The target is A2X37_01350, a bacterial protein of the UPF0102 family, and the binder is a nanobody.

Target sequence: MTRIATGKKAEDMAAEYLQAKGMIVIERNFRAKTGEIDLIARDADEIVFVEVRARASSGYGGAAASVDASKRRKVVRAASVWLAARGWDGPCRFDVVAVQGGRLEHIPGAFEADSR

Starting nanobody: QVQLVESGGGSVQAGGSLRLSCAASGTTSSIFIFGWFRQAPGKEREGVAALIPAAGLTYYADSVKGRFTVSLDNAKNTVYLQMNSLKPEDTALYYCAATKRLSSRHLSARYYDYWGQGTQVTVSA

This is the structural model for those sequences.
């Protein structure tokens, strides 16, 4: 329960941050059979799929910024479903927003197309 | 920059099998989708198969479903197209393609940025 409440606060902080950067948050908590996406935003004419991570560990951007292959796979699968459902054929990317202790690090393009 | 080199084409009788290879080099970690396309004489280039490695997803044209399988060997940065139960209608120049963006248009050639030179597949009756 505490972890869920912390995740919602982190998600709210991430959404506010992205909006302050001029992005439009268009959807939250998109769920597909094979995965889910925390935030979906538009940055100009690019769709941005955002993974929000709430960490208690030390250091921004280090191990906390890393997303394991299993989670990455699920997010890319959910994004593929979203793209097909909306008929989006424009550019898109994957971002990570790491939130720790009220501090926030935004890592644009954090998901490389890992072939693993 | 990404370079793609196809191999494994050749001649085979109907019902036979071939495996095409596509060796990828350069900034391959940024590729989201690999695709196989083909073009027969007098026809438009058409999508055959696509692979999204990060998601483990594959897509196939209806004409090849159940006969063709696309896969990737991560260690060799090589994409394969296993073609079974080949038909004369599969005769074409086969191209490997790649794109650095995720798209729902997996079998549409215009969404692919990088292309190989092609390898000929000929299936005789």
């Amino acid at each position: 329960m505490t972890r869920i409440a912390t995740g919602k606060k982190a998600e709210d902080m991430a959404a506010e941050y992205l909006q302050a950067k001029g992005m439009i948050v268009i959807e939250r908590n998109f769920r597909a059979k094979t995965g889910e996406i925390d935030l979906i935003a538009r940055d100009a004419d690019e769709i941005v799929f955002v993974e929000v991570r709430a960490r208690a560990s030390s250091g921004y951007g280090g191990a906390a910024a890393s997303v394991d292959a299993s989670k990455r796979r699920k997010v890319v699968r959910a994004a593929s479903v979203w793209l097909a459902a909306r008929g989006w054929d424009g550019p898109c990317r994957f971002d990570v927003v790491a939130v720790q202790g009220g501090r926030l690090e935004h890592i644009p393009g954090a998901f490389e197309a890992d072939s693993r | 920059q990404v370079q793609l080199v196809e191999s494994g084409g050749g001649s085979v009788q109907a019902g036979g099998s071939l495996r095409l290879s596509c060796a990828a080099s350069g900034t391959t970690s940024s590729i989201f989708i690999f695709g196989w396309f083909r073009q027969a004489p007098g026809k438009e280039r058409e999508g055959v198969a696509a692979l999204i490695p990060a998601a483990g997803l594959t897509y196939y044209a209806d004409s090849v479903k159940g006969r063709f399988t696309v896969s990737l060997d991560n260690a060799k940065n090589t994409v394969y197209l296993q073609m079974n139960s080949l038909k004369p209608e599969d005769t074409a120049l086969y191209y490997c393609a790649a794109t650095k963006r995720l798209s729902s248009r997996h079998l549409s050639a215009r969404y692919y940025d990088y292309w190989g030179q092609g390898t000929q597949v000929t299936v005789s009756a």

The site spans a helical stretch of the target (R72 to A84), the loop after it (G87 to P91), a strand bearing C92 and F94, and the tail (E112 to R116). Numbering runs sequentially along each chain, without an antibody scheme. Every structure and binding effect described here is computed, not measured. Each mutant is built on and compared with the baseline, the best design so far.

## Mutant 1

Q: Binder S29 makes a backbone hydrogen bond with target A113, F32 rests against target F94 and A113, R101 has no lasting contact, and S104 touches target L83 and A84 while hydrogen-bonding to the W88 backbone. What do S29→Q, F32→Y, R101→F and S104→A do together?

A: The mutant ranks far lower and has no reliable docked model. No single substitution can be blamed.

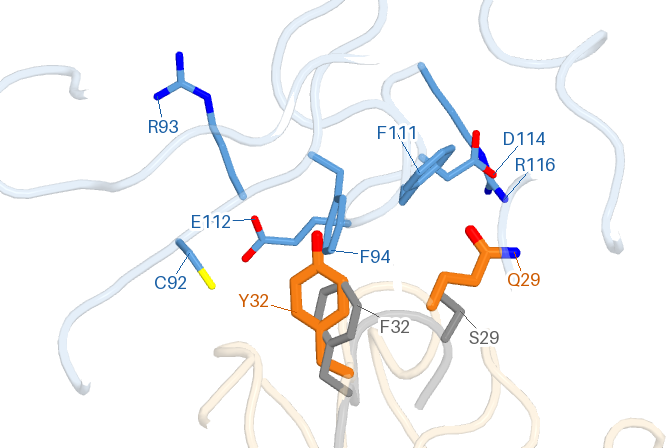
F32→Y and S29→Q near target F94, E112 and D114, with old side chains gray, new ones orange and target residues blue. The close-ups each come from a single predicted structure, whose polar contacts are dashed; the text goes by what most predictions agree on, which may be fewer bonds.

## Mutant 2

Q: Binder L57 lies against target R77, L102 against L83 and F94, S103 grazes L83, and R105 forms a salt bridge with D89. What follows from L57→W, L102→I, S103→N and R105→K?

A: The set is expected to reduce affinity sharply. Its placement is uncertain, leaving the cause unresolved.

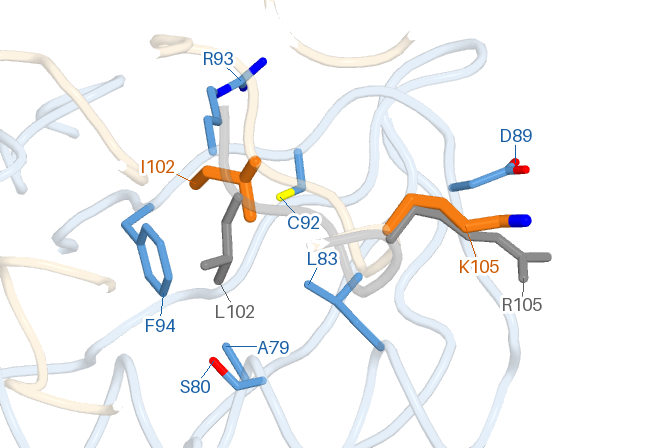
L102→I and R105→K, overlaid on the earlier pose, with target L83, D89 and F94.

## Mutant 3

Q: Binder T28, in CDR1, has no stable contact with the target. Does T28→I matter?

A: It ranks about level and is not kept. Isoleucine also makes no lasting contact, which probably explains why.

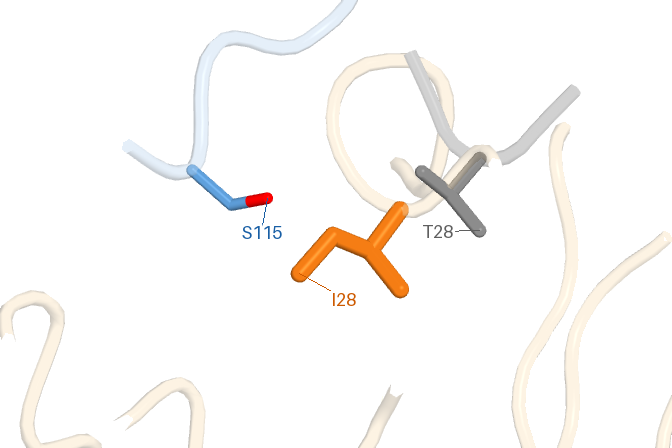
T28→I with target S115.

## Mutant 4

Q: In CDR3, binder S104 touches target L83 and A84 and hydrogen-bonds to the W88 backbone. How does S104→H fare?

A: It is expected to enhance affinity and becomes the baseline. Histidine keeps L83 and A84, adds G87, and hydrogen-bonds to D89 instead of W88. Its ring likely suits this spot by covering nonpolar surface while offering a polar nitrogen to the aspartate.

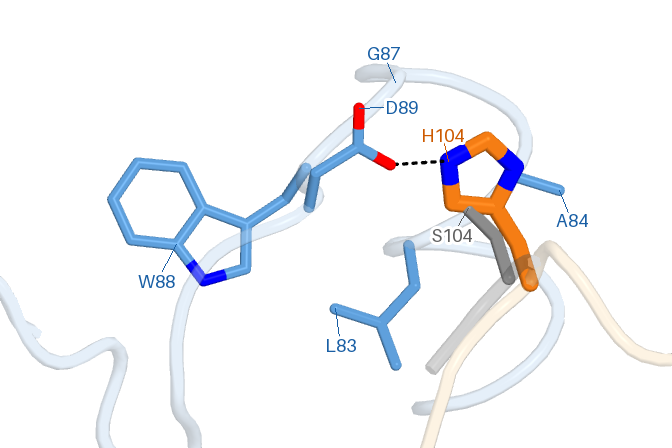
S104→H with target L83, A84, G87, W88 and D89.

## Mutant 5

Q: Binder R105 lies against target D89 and pairs with its charge. What is the effect of R105→G?

A: The mutant ranks lower. Glycine loses the contact, and a hydrogen bond gained between binder Y111 and D89 apparently cannot replace the salt bridge.

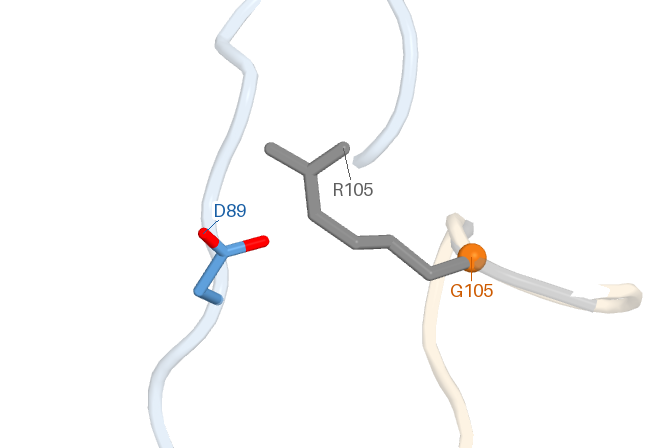
R105→G with target D89.

## Mutant 6

Q: Binder H104 contacts target L83, A84 and G87 and hydrogen-bonds to D89. What happens with H104→L?

A: Leucine is expected to reduce affinity greatly, and no dependable pose emerges. Its side chain cannot hydrogen-bond to D89, a plausible cause.

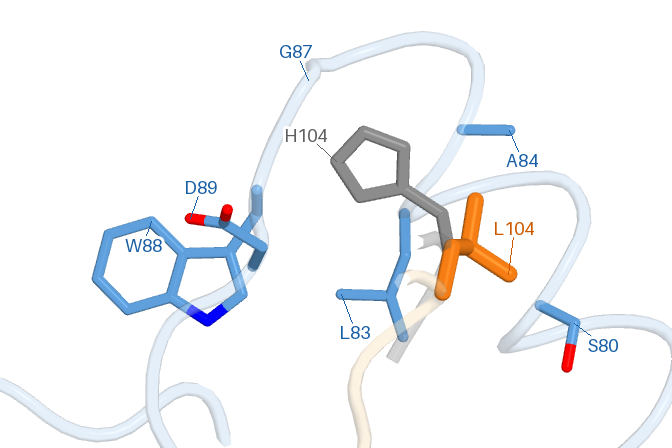
H104→L with target L83, A84, G87 and D89.

## Mutant 7

Q: Binder L102, in CDR3, nestles against target L83 and F94. What does L102→K do?

A: This mutant ranks far lower and cannot be docked with confidence. Burying a charge in that hydrophobic patch is probably costly.

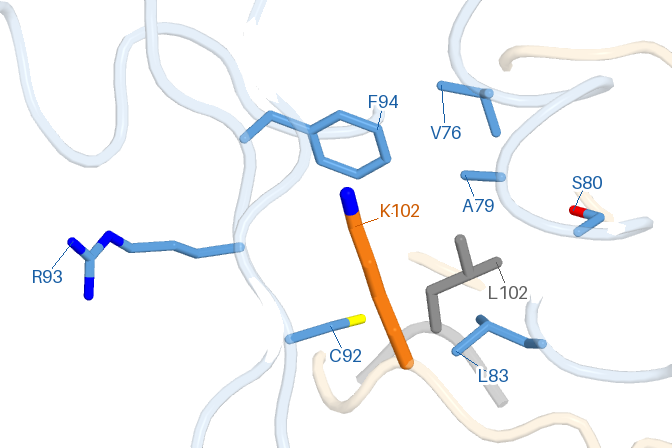
L102→K, overlaid on the earlier pose, with target A79, L83 and F94.

## Mutant 8

Q: Binder S103 only brushes target L83. What comes of S103→Y?

A: The mutant ranks higher and is the new baseline. Tyrosine just grazes target D89 and G90, while binder L102 gains contact with target A79. The benefit may be indirect, through better seating of CDR3.

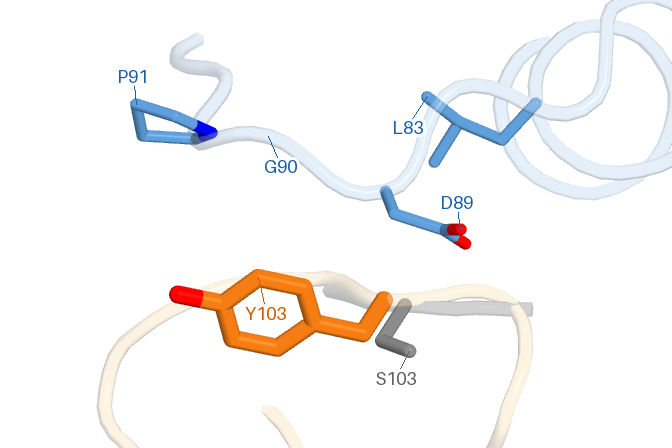
S103→Y with target L83, D89, G90 and P91.

## Mutant 9

Q: Binder T28 has no regular partner, A54 skims target R73, V76, A113 and D114, G56 makes a backbone hydrogen bond to R77, and Y111 now only brushes D89. What about T28→I, A54→V, G56→E and Y111→F?

A: Together they are expected to enhance affinity, and all four join the baseline. I28 grazes target R116, V54 presses on R72 and V76, and F111 sits against D89. E56 keeps the R77 bond and leans on R73, while binder L102 gains V76.

Fuller packing and an acidic residue beside the helix's arginines may both help. Credit cannot be assigned, although T28→I alone made little difference earlier.

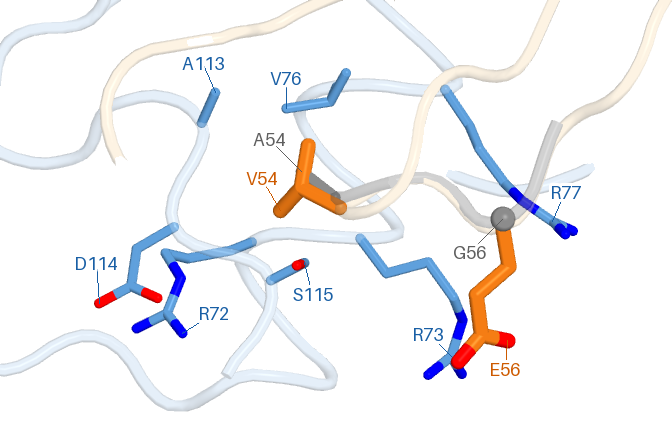
A54→V and G56→E with target R72, R73, V76 and R77.

## Mutant 10

Q: Binder H104 still touches target L83, A84 and G87 and bonds to D89. How does H104→I compare?

A: It ranks much lower. Isoleucine contacts L83, A84 and D89, but the hydrogen bond is gone. Binder L102 trades target V76 for C92, and binder F111 loses its packing on D89. Nonpolar contact alone seems insufficient at 104.

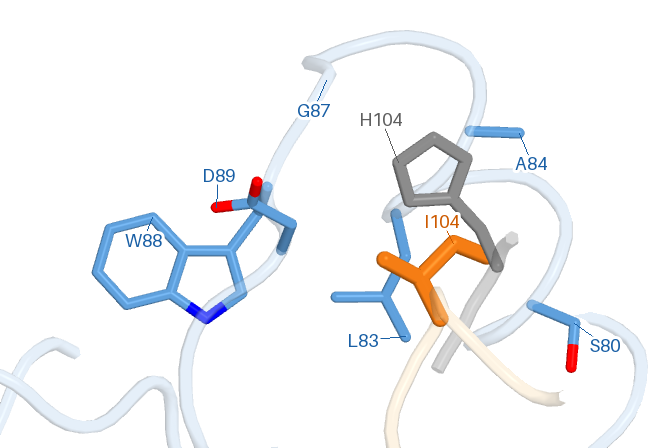
H104→I with target L83, A84, G87 and D89.

## Mutant 11

Q: Binder S29 now bonds backbone to backbone with target D114, L102 contacts V76, A79, L83 and F94, Y103 grazes D89 and G90, and H104 bridges L83, A84, G87 and D89. What do S29→G, L102→G, Y103→V and H104→M yield?

A: They are expected to reduce affinity steeply, with no trustworthy pose. Removing both the leucine's packing and the histidine's hydrogen bond could explain this, but the effects are not separated.

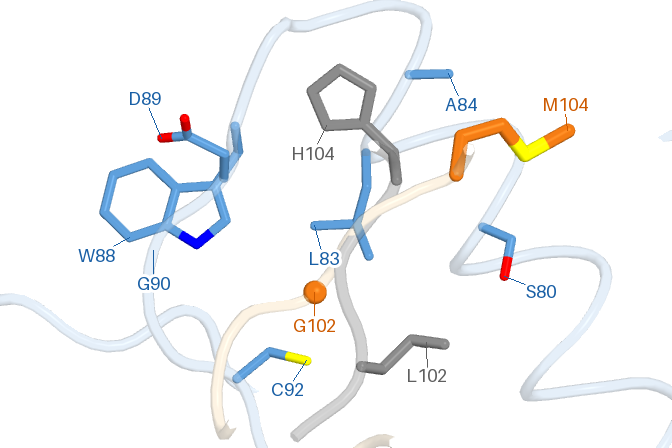
H104→M and L102→G with target L83, A84, D89 and C92.

## Mutant 12

Q: Binder P53 brushes target S115, R105 and R110 both form salt bridges with target D89, and F111 rests on it. What results from P53→E, R105→L, R110→K and F111→M?

A: The combination ranks far lower. E53, L105 and K110 hold no stable contacts, M111 only grazes D89, and binder H104 loses its hydrogen bond. Dismantling the network around D89 is the likely reason, though no one substitution is singled out.

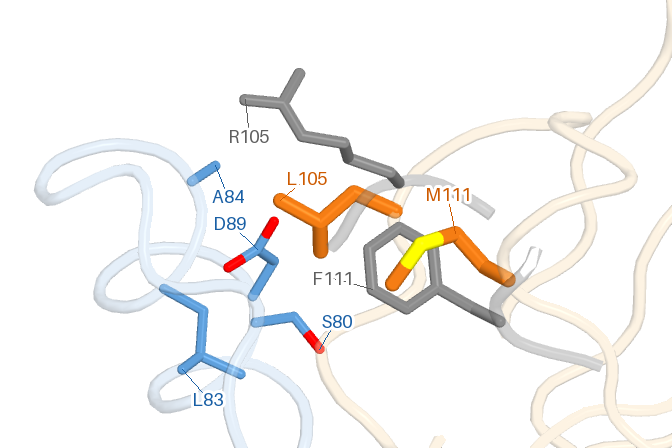
R105→L and F111→M with target L83, A84 and D89.

## Mutant 13

Q: Binder S30, in CDR1, lightly touches target E112 and A113. What does S30→N change?

A: Predicted affinity is essentially unchanged, so the baseline stays. Asparagine settles against E112 while binder H104 loses target G87, and the two may offset each other.

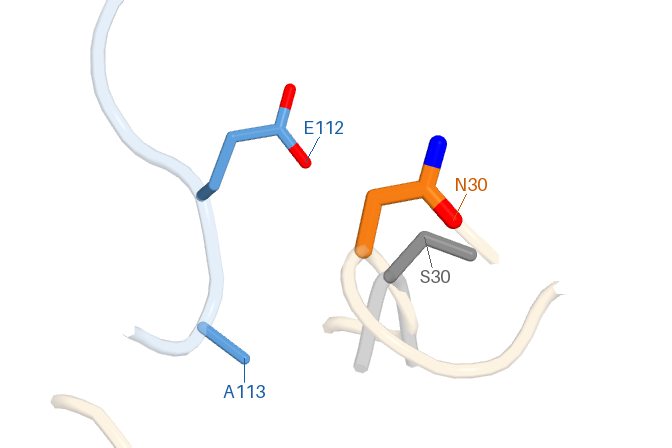
S30→N with target E112 and A113.

## Mutant 14

Q: Binder H104 lies between target L83, A84 and G87 and its hydrogen-bond partner D89. What does H104→M do alone?

A: It is expected to reduce affinity severely. Methionine retains only L83 and A84. Binder Y103 gains target P91, but binder R101, L102 and F111 lose their packing on P91, V76 and D89, respectively. As with leucine and isoleucine, the missing polar group probably unsettles CDR3.

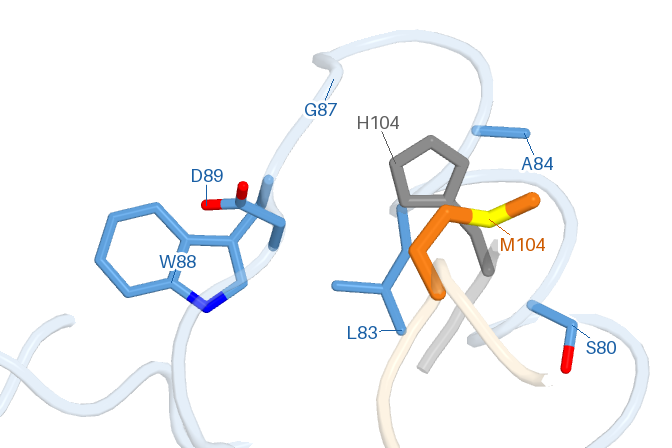
H104→M with target L83, A84, G87 and D89.

## Mutant 15

Q: Binder R101 now rests against target P91. Where does R101→K land?

A: It ranks about the same and is not adopted. Lysine merely skims target E46 and C92, and binder V54 gains target S115. Arginine's contact with P91 appears dispensable.

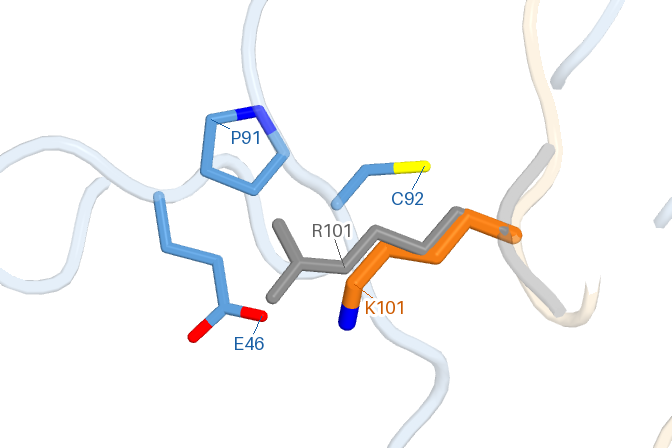
R101→K with target E46, P91 and C92.

## Mutant 16

Q: Binder F32 contacts target V76, F94 and A113, A55 touches V76 and makes a backbone hydrogen bond to R77, L57 lies on R77, and Y103 grazes D89 and G90. What follows from F32→Y, A55→V, L57→Y and Y103→E?

A: The mutant ranks far lower, without a credible docked model. Crowding at the helix or a negative charge near D89 might contribute, but neither is tested alone.

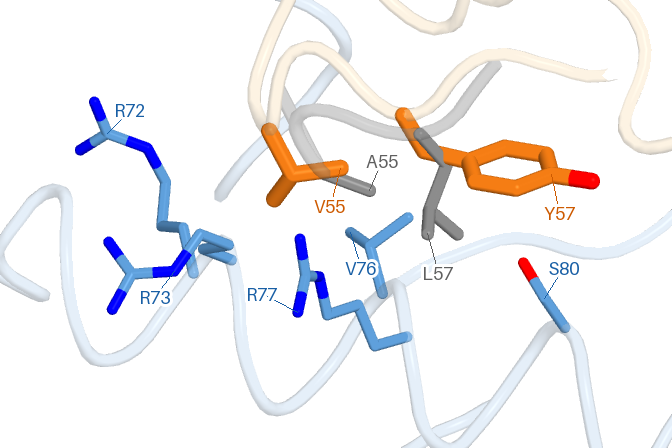
A55→V and L57→Y, overlaid on the earlier pose, with target R73, V76 and R77.

## The best design

Mutant 9 is the best overall, carrying T28→I, A54→V, G56→E, S103→Y, S104→H and Y111→F. It ranks far higher than the start, and its interface is modelled with confidence.

Final nanobody: QVQLVESGGGSVQAGGSLRLSCAASGTISSIFIFGWFRQAPGKEREGVAALIPVAELTYYADSVKGRFTVSLDNAKNTVYLQMNSLKPEDTALYYCAATKRLYHRHLSARFYDYWGQGTQVTVSA

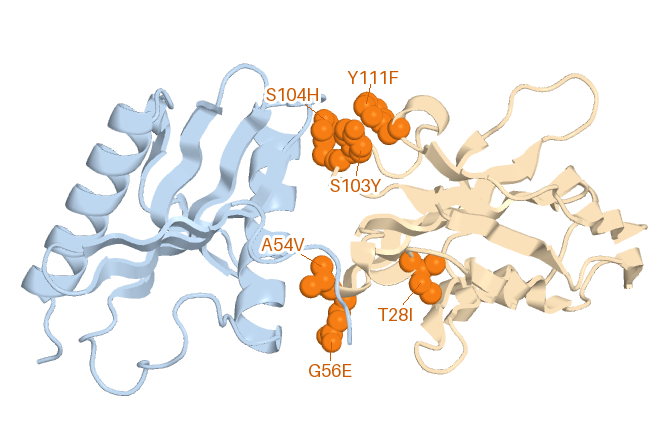
The final complex, with the target pale blue, the binder pale orange and side chains that differ from the start as orange spheres.

## What the predictions favor

Around target D89, the predictions favor a polar, positively charged cluster: histidine at binder 104 for a hydrogen bond, and arginines at 105 and 110 for salt bridges, with F111 alongside. Tyrosine is preferred to serine at 103.

The target's hydrophobic patch of V76, A79, L83 and F94 suits leucine at binder 102, with F32 next to it. On the helix, the best design uses V54, A55, E56 and L57 to meet target R72, R73, V76 and R77, though their individual worth is untested. Binder 28, 30 and 101 tolerate the single substitutions tried.

The predictions argue against purely nonpolar side chains at binder 104, lysine at 102, and removing the salt bridge at 105.